# Designing a minibinder for acyl carrier protein

A phenylalanine sits on a helix of the target, an acyl carrier protein from the Terrabacteria group, surrounded by aliphatic side chains and charged, mostly acidic, neighbours. A 90-residue helical minibinder is modelled against this site.

Target sequence: MTPDNAPQTSCMDEARRLLAAAMDAPDLAWQIDETKDFLDAGVNSGEIIRLLFECEKHLGVEIDDAEMSSITSLKELAALLHRYKTGSGHVV

Starting binder sequence: SLLEKIANNKYGYYYRLIAKDTKGSIEEIQEAILDIFDYFMNKGKDESPKQRERLKRILIVLVEMAIEEAEEEGEDSSILEEMLEELRKQ

Predicted complex (target, then binder):
Amino acid sequence: MTPDNAPQTSCMDEARRLLAAAMDAPDLAWQIDETKDFLDAGVNSGEIIRLLFECEKHLGVEIDDAEMSSITSLKELAALLHRYKTGSGHVV
Amino acid sequence: SLLEKIANNKYGYYYRLIAKDTKGSIEEIQEAILDIFDYFMNKGKDESPKQRERLKRILIVLVEMAIEEAEEEGEDSSILEEMLEELRKQ
Repeated sequence: MTPDNAPQTSCMDEARRLLAAAMDAPDLAWQIDETKDFLDAGVNSGEIIRLLFECEKHLGVEIDDAEMSSITSLKELAALLHRYKTGSGHVV
Repeated sequence: SLLEKIANNKYGYYYRLIAKDTKGSIEEIQEAILDIFDYFMNKGKDESPKQRERLKRILIVLVEMAIEEAEEEGEDSSILEEMLEELRKQ
């Protein structure tokens, strides 16, 4: 049996780590509400562009422009990461 | 036209994001692009050749769109033109 305190990997934690890697003030990535629009939360456009680049590097693929435009919050980013991890980056 | 290029280019989203953040101010757009350019020239040198090429392509599109917008608005584009020349050498 595994310990109850085993590290839990979630796409949200992964999303916050990628955002932290893109920000000048990484601690803010762990304070931002997951549903908040990045620009409204104080993440500037340069940081968002770096985040999207970090995401493509992390996933090893180029993300389609339409998918890129949908990533406006941590929640949307986590959903994208989840889709790529389950192998469903496209739907039937 | 520039608007058609933005709408039909897969990197057009990045320009629209910068324009939204800056409310279309050419000076602020130029500053945002300069920050990404500095990242490319410093941290971006540690990226794989594939990722470095992708970032270069993005930057070239951003700078070209910004130059055209600056010219349409009668603003100085000399810094942007220097960035473009340097990117083409990379």

All structures and binding outcomes here are computational estimates, and none has been measured. The phenylalanine is target Phe53, and residues not marked as the target's belong to the binder. Each variant is made from, and compared with, the working design, meaning the best so far.

1. Q: What does tryptophan in place of Arg54, on helix 4, do?
A: The variant is expected to be a weaker binder and is set aside. Arg54 forms salt bridges with target Glu56 and Glu62, which a bulky, neutral ring cannot replace. That is a plausible cause, although the new complex is too uncertain to inspect.

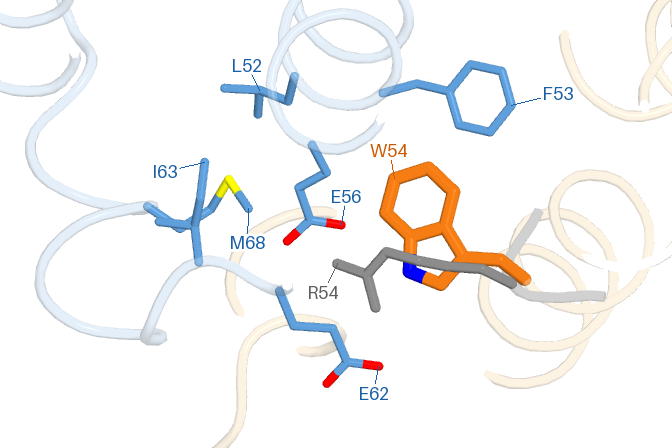
Tryptophan (orange) in place of Arg54 (gray), with target residues in blue, including Phe53, Glu56 and Glu62. Only one of the repeated predictions is pictured each time, with dashes for its possible hydrogen bonds; some don't hold up in repeat predictions, and the text doesn't count them.

2. Q: How does phenylalanine in place of Tyr39, on helix 3, fare?
A: Predicted binding is about the same, and tyrosine stays. The ring still rests against target Arg50 but loses its hydrogen bond to target Glu54, while Leu17 gains contact with target Leu39. The hydroxyl appears dispensable in this setting.

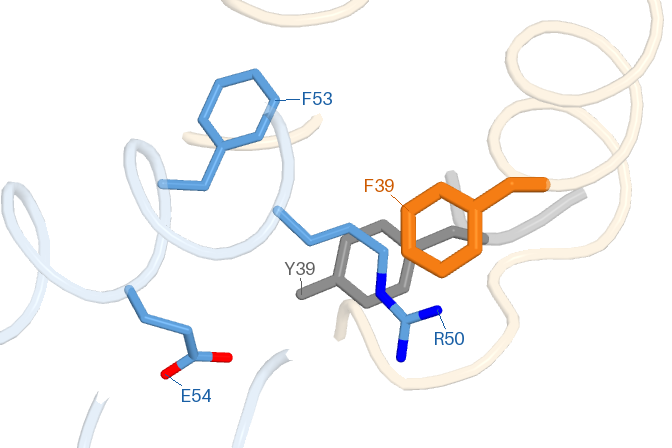
Phenylalanine in place of Tyr39, with target Arg50, Phe53 and Glu54.

3. Q: What follows from glutamine in place of Arg16, on helix 2?
A: The two designs are roughly level by the score, so arginine remains. Neither side chain touches the target consistently, which probably explains the indifference.

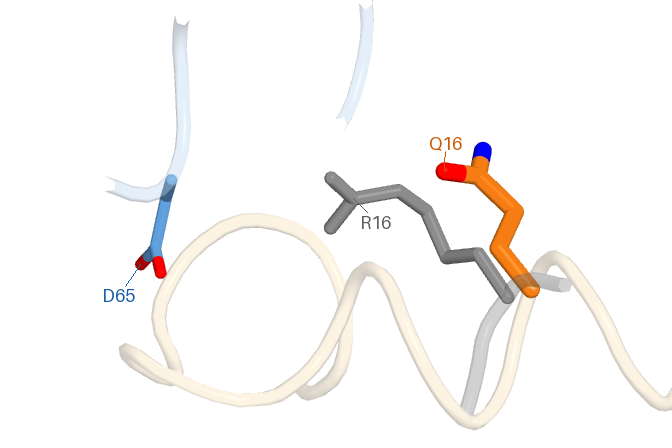
Glutamine in place of Arg16, with target Asp65.

4. Q: What about glutamate in place of Tyr13, on helix 2, with glutamine in place of Arg54?
A: The pair underperforms in silico and is dropped. Tyr13 normally lies against target Leu52, Met68 and Ser69, and the variant has no reliable placement. Adding an acid while removing a positive charge may suit this acidic surface poorly, but neither mutation can be blamed alone.

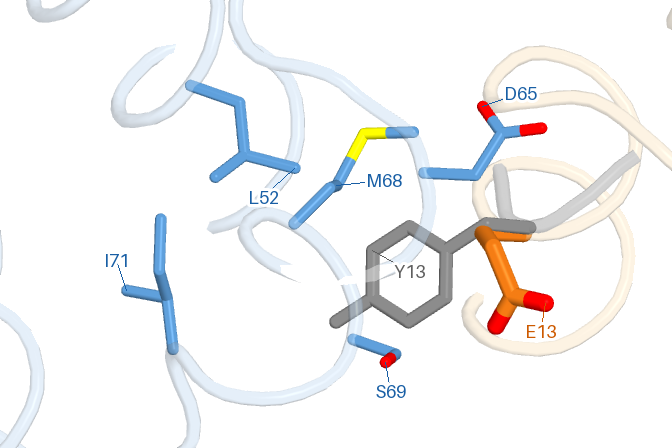
Glutamate in place of Tyr13, with target Leu52, Asp65, Met68 and Ser69.

5. Q: What happens with lysine in place of Glu47, in the loop between helices 3 and 4?
A: The modelled interface improves greatly, and this becomes the working design. Glutamate pairs with target Lys57 but sits near the like charge of target Glu54. Lysine gives up that salt bridge, keeps contact with target Phe53 and hydrogen-bonds to its backbone. Relief of repulsion probably helps. Elsewhere, Tyr11 and Tyr14 engage target Asp65, while Lys10 loses its salt bridge to target Glu62.

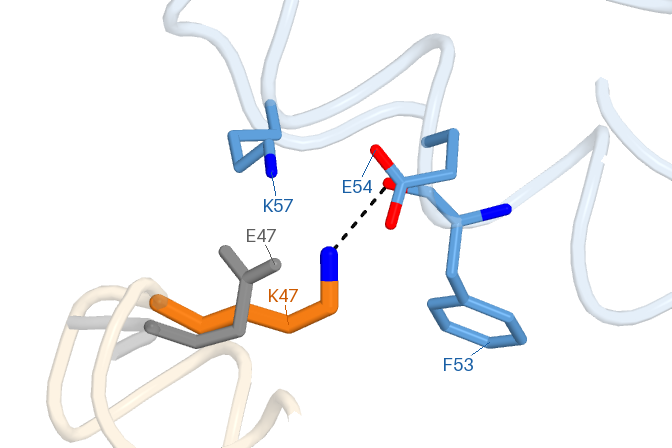
Lysine in place of Glu47, with the old binder overlaid on the new pose beside target Phe53, Glu54 and Lys57.

6. Q: What is the effect of glutamine in place of Ala32, on helix 3?
A: It is predicted to boost binding and is carried forward. Alanine only grazes target Ser45, whereas glutamine hydrogen-bonds to that serine and to the backbone of target Gly46. The longer amide seems to reach polar partners that a methyl group cannot use.

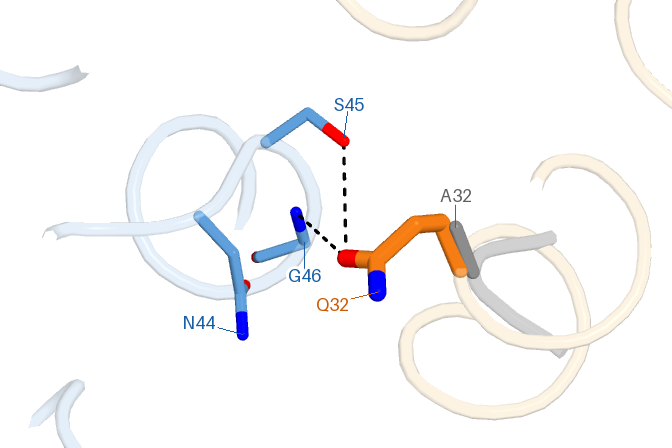
Glutamine in place of Ala32, with target Asn44, Ser45 and Gly46.

7. Q: How do tyrosine in place of Leu17, on helix 2, and leucine in place of Lys47 fare together?
A: The variant is inferior by the score and is not kept. Tyrosine adds hydrogen bonds to the backbone of target Leu39 and Val43, but both it and Ile18 lose touch with target Ile49. Leu47 meets target Phe53 but lacks the salt bridge that Lys47 now makes with target Glu54. Either loss might outweigh the added bonds.

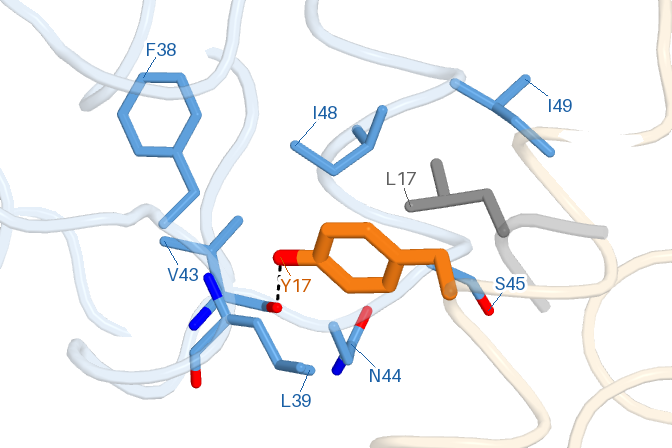
Tyrosine in place of Leu17, with target Leu39, Val43, Ile48 and Ile49.

8. Q: What comes of phenylalanine in place of Tyr14, on helix 2, with isoleucine in place of Arg54?
A: A much weaker binder is expected, so both are discarded. In the working design, Tyr14 hydrogen-bonds to target Asp65, and Arg54 pairs with target Glu56, Glu62 and Asp65. Neither nonpolar replacement can make such bonds, a likely explanation, though no trustworthy arrangement of the complex emerges.

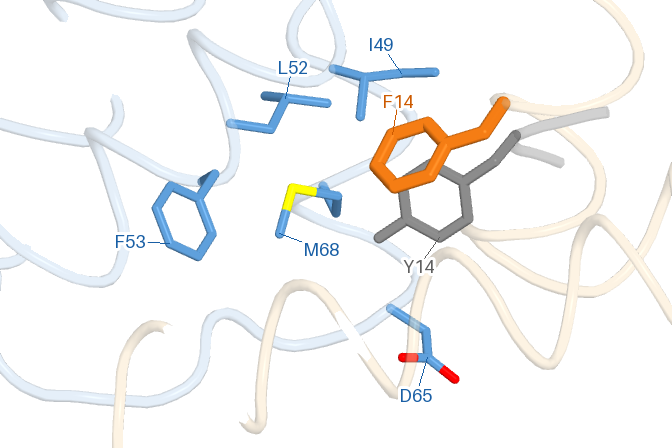
Phenylalanine in place of Tyr14, with target Ile49, Phe53, Asp65 and Met68.

9. Q: What does phenylalanine in place of Lys20, on helix 2, do?
A: The modelled interface deteriorates sharply, and lysine stays. Both side chains lean on target Leu39, and the only contact lost is the packing of Tyr39 against target Glu54. The contacts do not explain so large a drop.

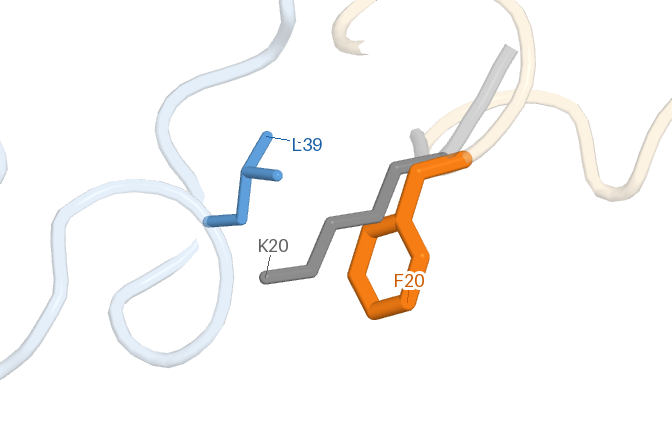
Phenylalanine in place of Lys20, with target Leu39.

10. Q: What about methionine in place of Tyr13 with phenylalanine in place of Tyr14?
A: This pair underperforms badly in silico and is rejected. Met13 still touches target Ser69, and Phe14 lies against target Ile49, Leu52 and Met68. However, target Asp65 loses both its hydrogen bond from position 14 and its contact with Tyr11. The missing Tyr14 hydroxyl is a suspect, but this variant does not isolate it.

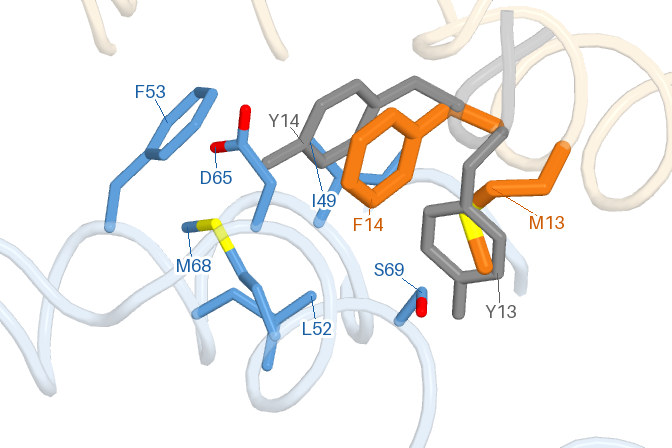
Methionine in place of Tyr13 and phenylalanine in place of Tyr14, with target Ile49, Asp65, Met68 and Ser69.

11. Q: What happens with glutamate in place of Asp46, on helix 3, and lysine in place of Arg54?
A: The variant is expected to be a stronger binder, and both mutations enter the working design. Aspartate scarcely reaches target Lys57, while glutamate, one carbon longer, forms a salt bridge with it. Lys54 lets go of target Glu62 but keeps the bridges to target Glu56 and Asp65 and the hydrogen bond to the backbone of target Ile63. It also settles against target Phe53. Either mutation, or both, may be responsible.

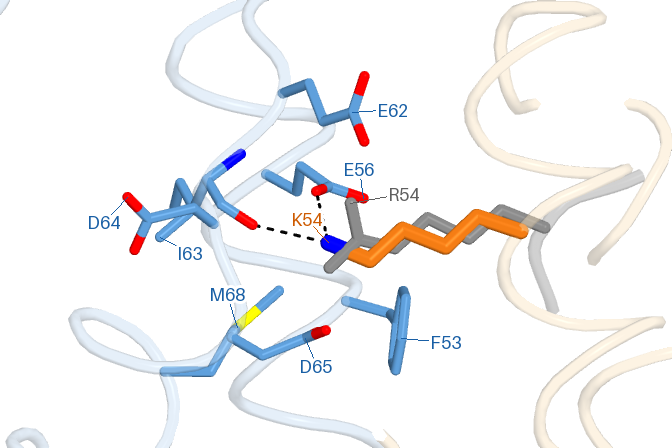
Lysine in place of Arg54, with target Phe53, Glu56, Glu62, Ile63 and Asp65.

12. Q: How does serine in place of Thr22, on helix 2, fare?
A: It is predicted to diminish binding greatly, so threonine remains. Neither residue holds a lasting contact with the target, and Lys54 merely gains some packing against target Glu62. The contacts leave this result unexplained.

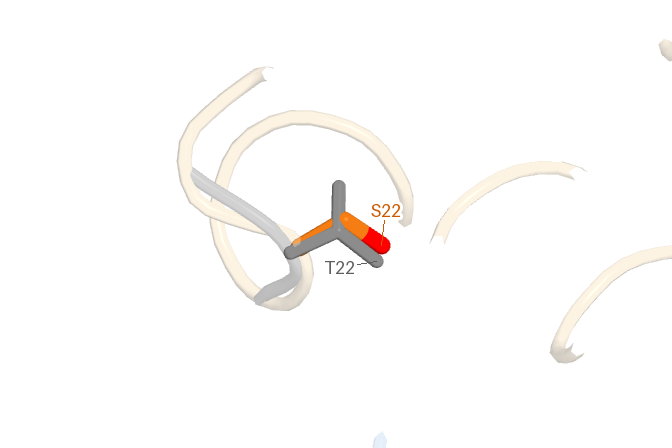
Serine in place of Thr22, with no target residue near enough to draw.

13. Q: What follows from phenylalanine in place of Tyr15, on helix 2, and alanine in place of Leu55, on helix 4?
A: By the score the variant is far inferior, and it is dropped. Position 15 has no stable target contact either way. Leu55 presses against target Phe53, which alanine hardly reaches, and Asp35 loses its salt bridge to target Arg50. Although Phe40 now meets target Phe53, losing the leucine may be costly; an indirect effect of Phe15 is also possible.

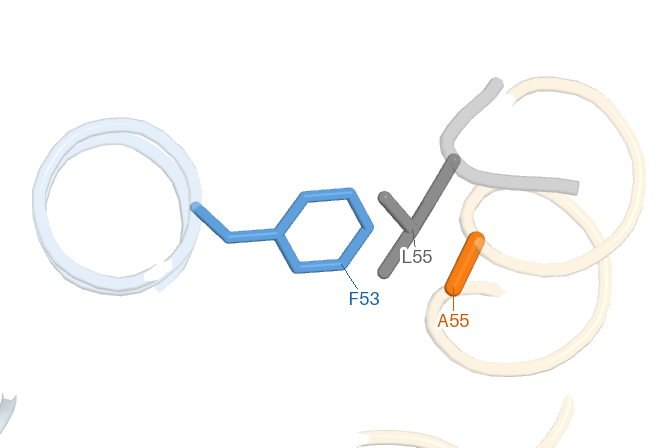
Alanine in place of Leu55, with target Phe53.

14. Q: What is the effect of arginine in place of Lys10, in the loop before helix 2, with serine in place of Ile36, on helix 3?
A: The modelled interface deteriorates severely, and neither is kept. Lys10 only brushes target Asp65, whereas Ile36 covers target Gly46 and Ile49. A small polar serine probably suits that patch poorly, but the mutations come together and the binder's new position is uncertain.

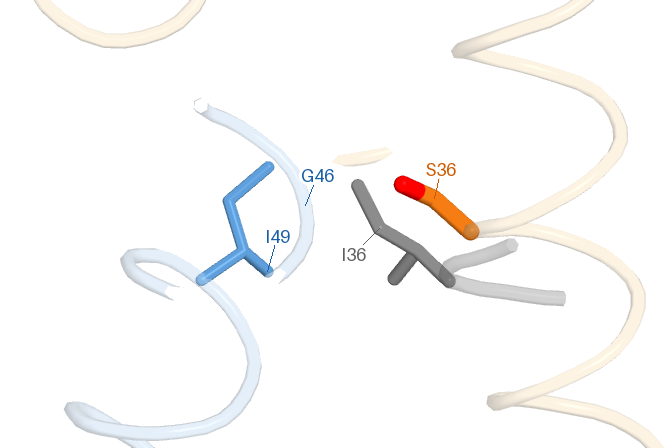
Serine in place of Ile36, with target Gly46 and Ile49.

15. Q: What does glutamine in place of Tyr11, in the same loop, do?
A: It is expected to make a far weaker binder, so tyrosine stays. The ring rests on target Asp65, while glutamine finds no consistent partner. A broad, rigid side chain may fill this spot better than a flexible amide.

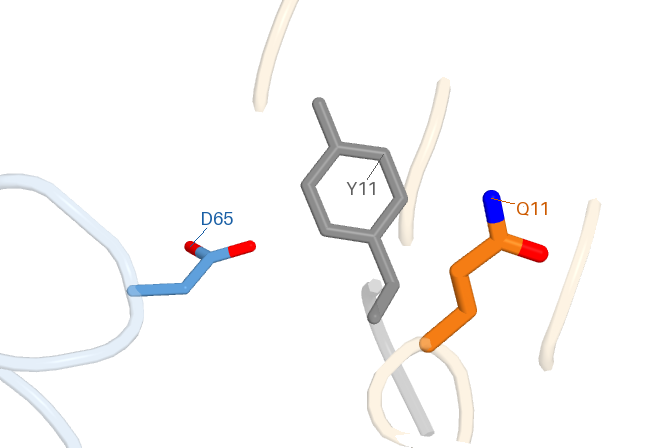
Glutamine in place of Tyr11, with target Asp65.

16. Q: What comes of asparagine in place of Leu17?
A: In silico it underperforms by a wide margin and is discarded. Leucine touches target Leu39, Ser45, Ile48 and Ile49. Asparagine keeps the first and makes a backbone hydrogen bond to the second, but leaves both isoleucines, and Ile18 also parts from target Ile49. This patch appears to need nonpolar cover more than another hydrogen bond.

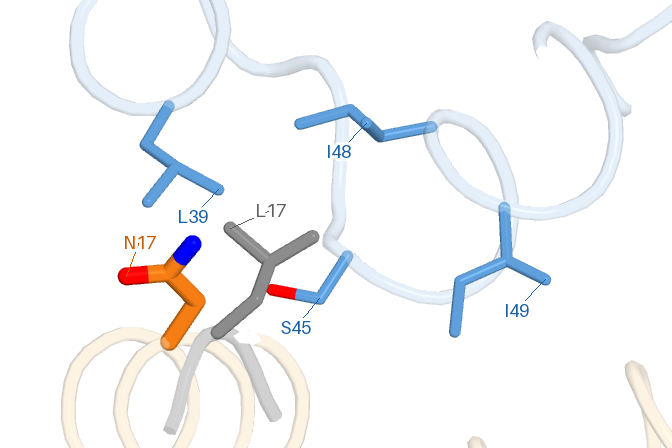
Asparagine in place of Leu17, with target Leu39, Ser45, Ile48 and Ile49.

17. Q: How does leucine in place of Tyr39 fare?
A: The mutation is predicted to diminish binding markedly and is not adopted. Tyrosine lies along target Arg50 and Glu54 and hydrogen-bonds to the latter; leucine only skims the arginine. Lys47 also loses its salt bridge to target Glu54. Since phenylalanine is tolerated in the starting design, the ring may matter more than the hydroxyl.

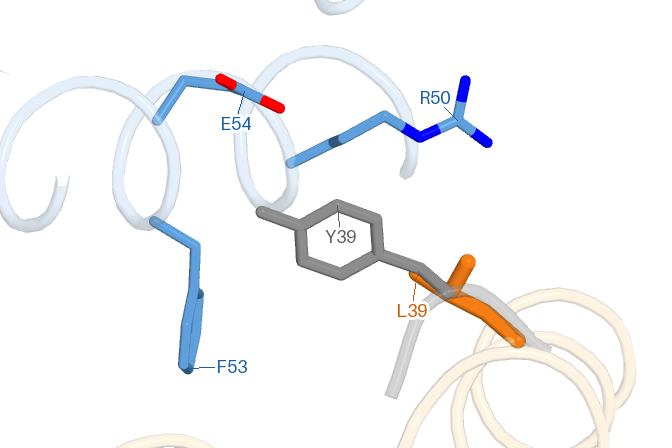
Leucine in place of Tyr39, with target Arg50, Phe53 and Glu54.

18. Q: What about glutamine in place of Lys10?
A: The modelled interface is about as good as before, and lysine is retained. A glancing contact with target Asp65 disappears, while Tyr39 gains one with target Phe53. The charge at position 10 seems to contribute little here.

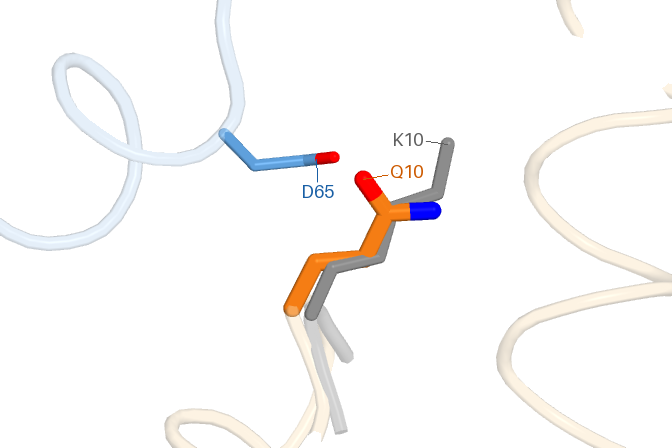
Glutamine in place of Lys10, with target Asp65.

19. Q: What happens with glutamate in place of Lys20?
A: It performs about equally in silico, leaving the working design unchanged. Both residues touch target Leu39, presumably through their carbon chains. Set beside the phenylalanine result, this suggests that flexibility or polarity matters more here than the sign of the charge.

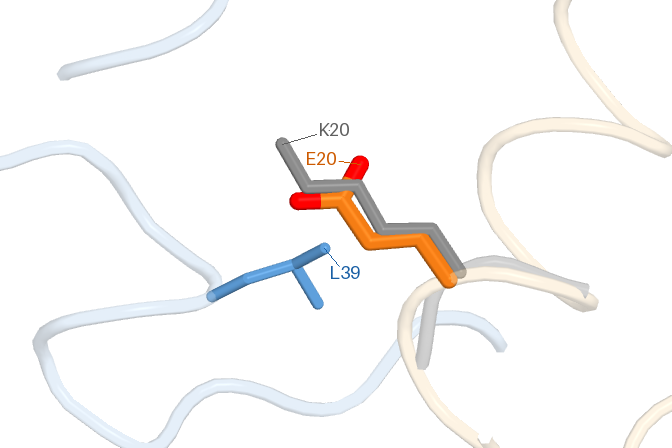
Glutamate in place of Lys20, with target Leu39.

The best design overall is variant 11, which carries Gln32, Glu46, Lys47 and Lys54. Its interface is confidently modelled, and it is expected to be a much stronger binder than the starting design.

Final binder sequence: SLLEKIANNKYGYYYRLIAKDTKGSIEEIQEQILDIFDYFMNKGKEKSPKQREKLKRILIVLVEMAIEEAEEEGEDSSILEEMLEELRKQ

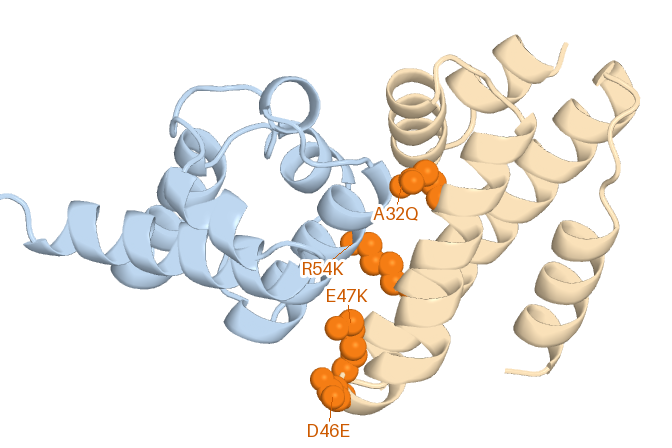
The final complex, with the target pale blue, the binder pale orange and side chains that differ from the start as orange spheres.

Against this target, the predictions favor a well-covered nonpolar centre. Tyr14, Leu17, Ile18 and Ile36 gather around target Ile49, while Tyr14, Leu55 and Ile58 meet target Phe53. Aromatic rings are preferred at positions 11 and 39. At one edge, Asp21 and Gln32 supply hydrogen bonds to target Ser45.

Around that centre, the predictions favor matched charges: lysine at 47 near target Glu54, a positive side chain at 54 for target Glu56 and Asp65, and probably an acid at 46 long enough to reach target Lys57. They disfavor an acid at 47, tyrosine or asparagine at 17, phenylalanine at 20 and, for unclear reasons, serine at 22. Every variant with a neutral residue at 54 also fares worse. Keeping Tyr13, Tyr14 and the bulk of Ile36 and Leu55 looks prudent, although that evidence, like the case against tyrosine at 17, comes only from paired mutations.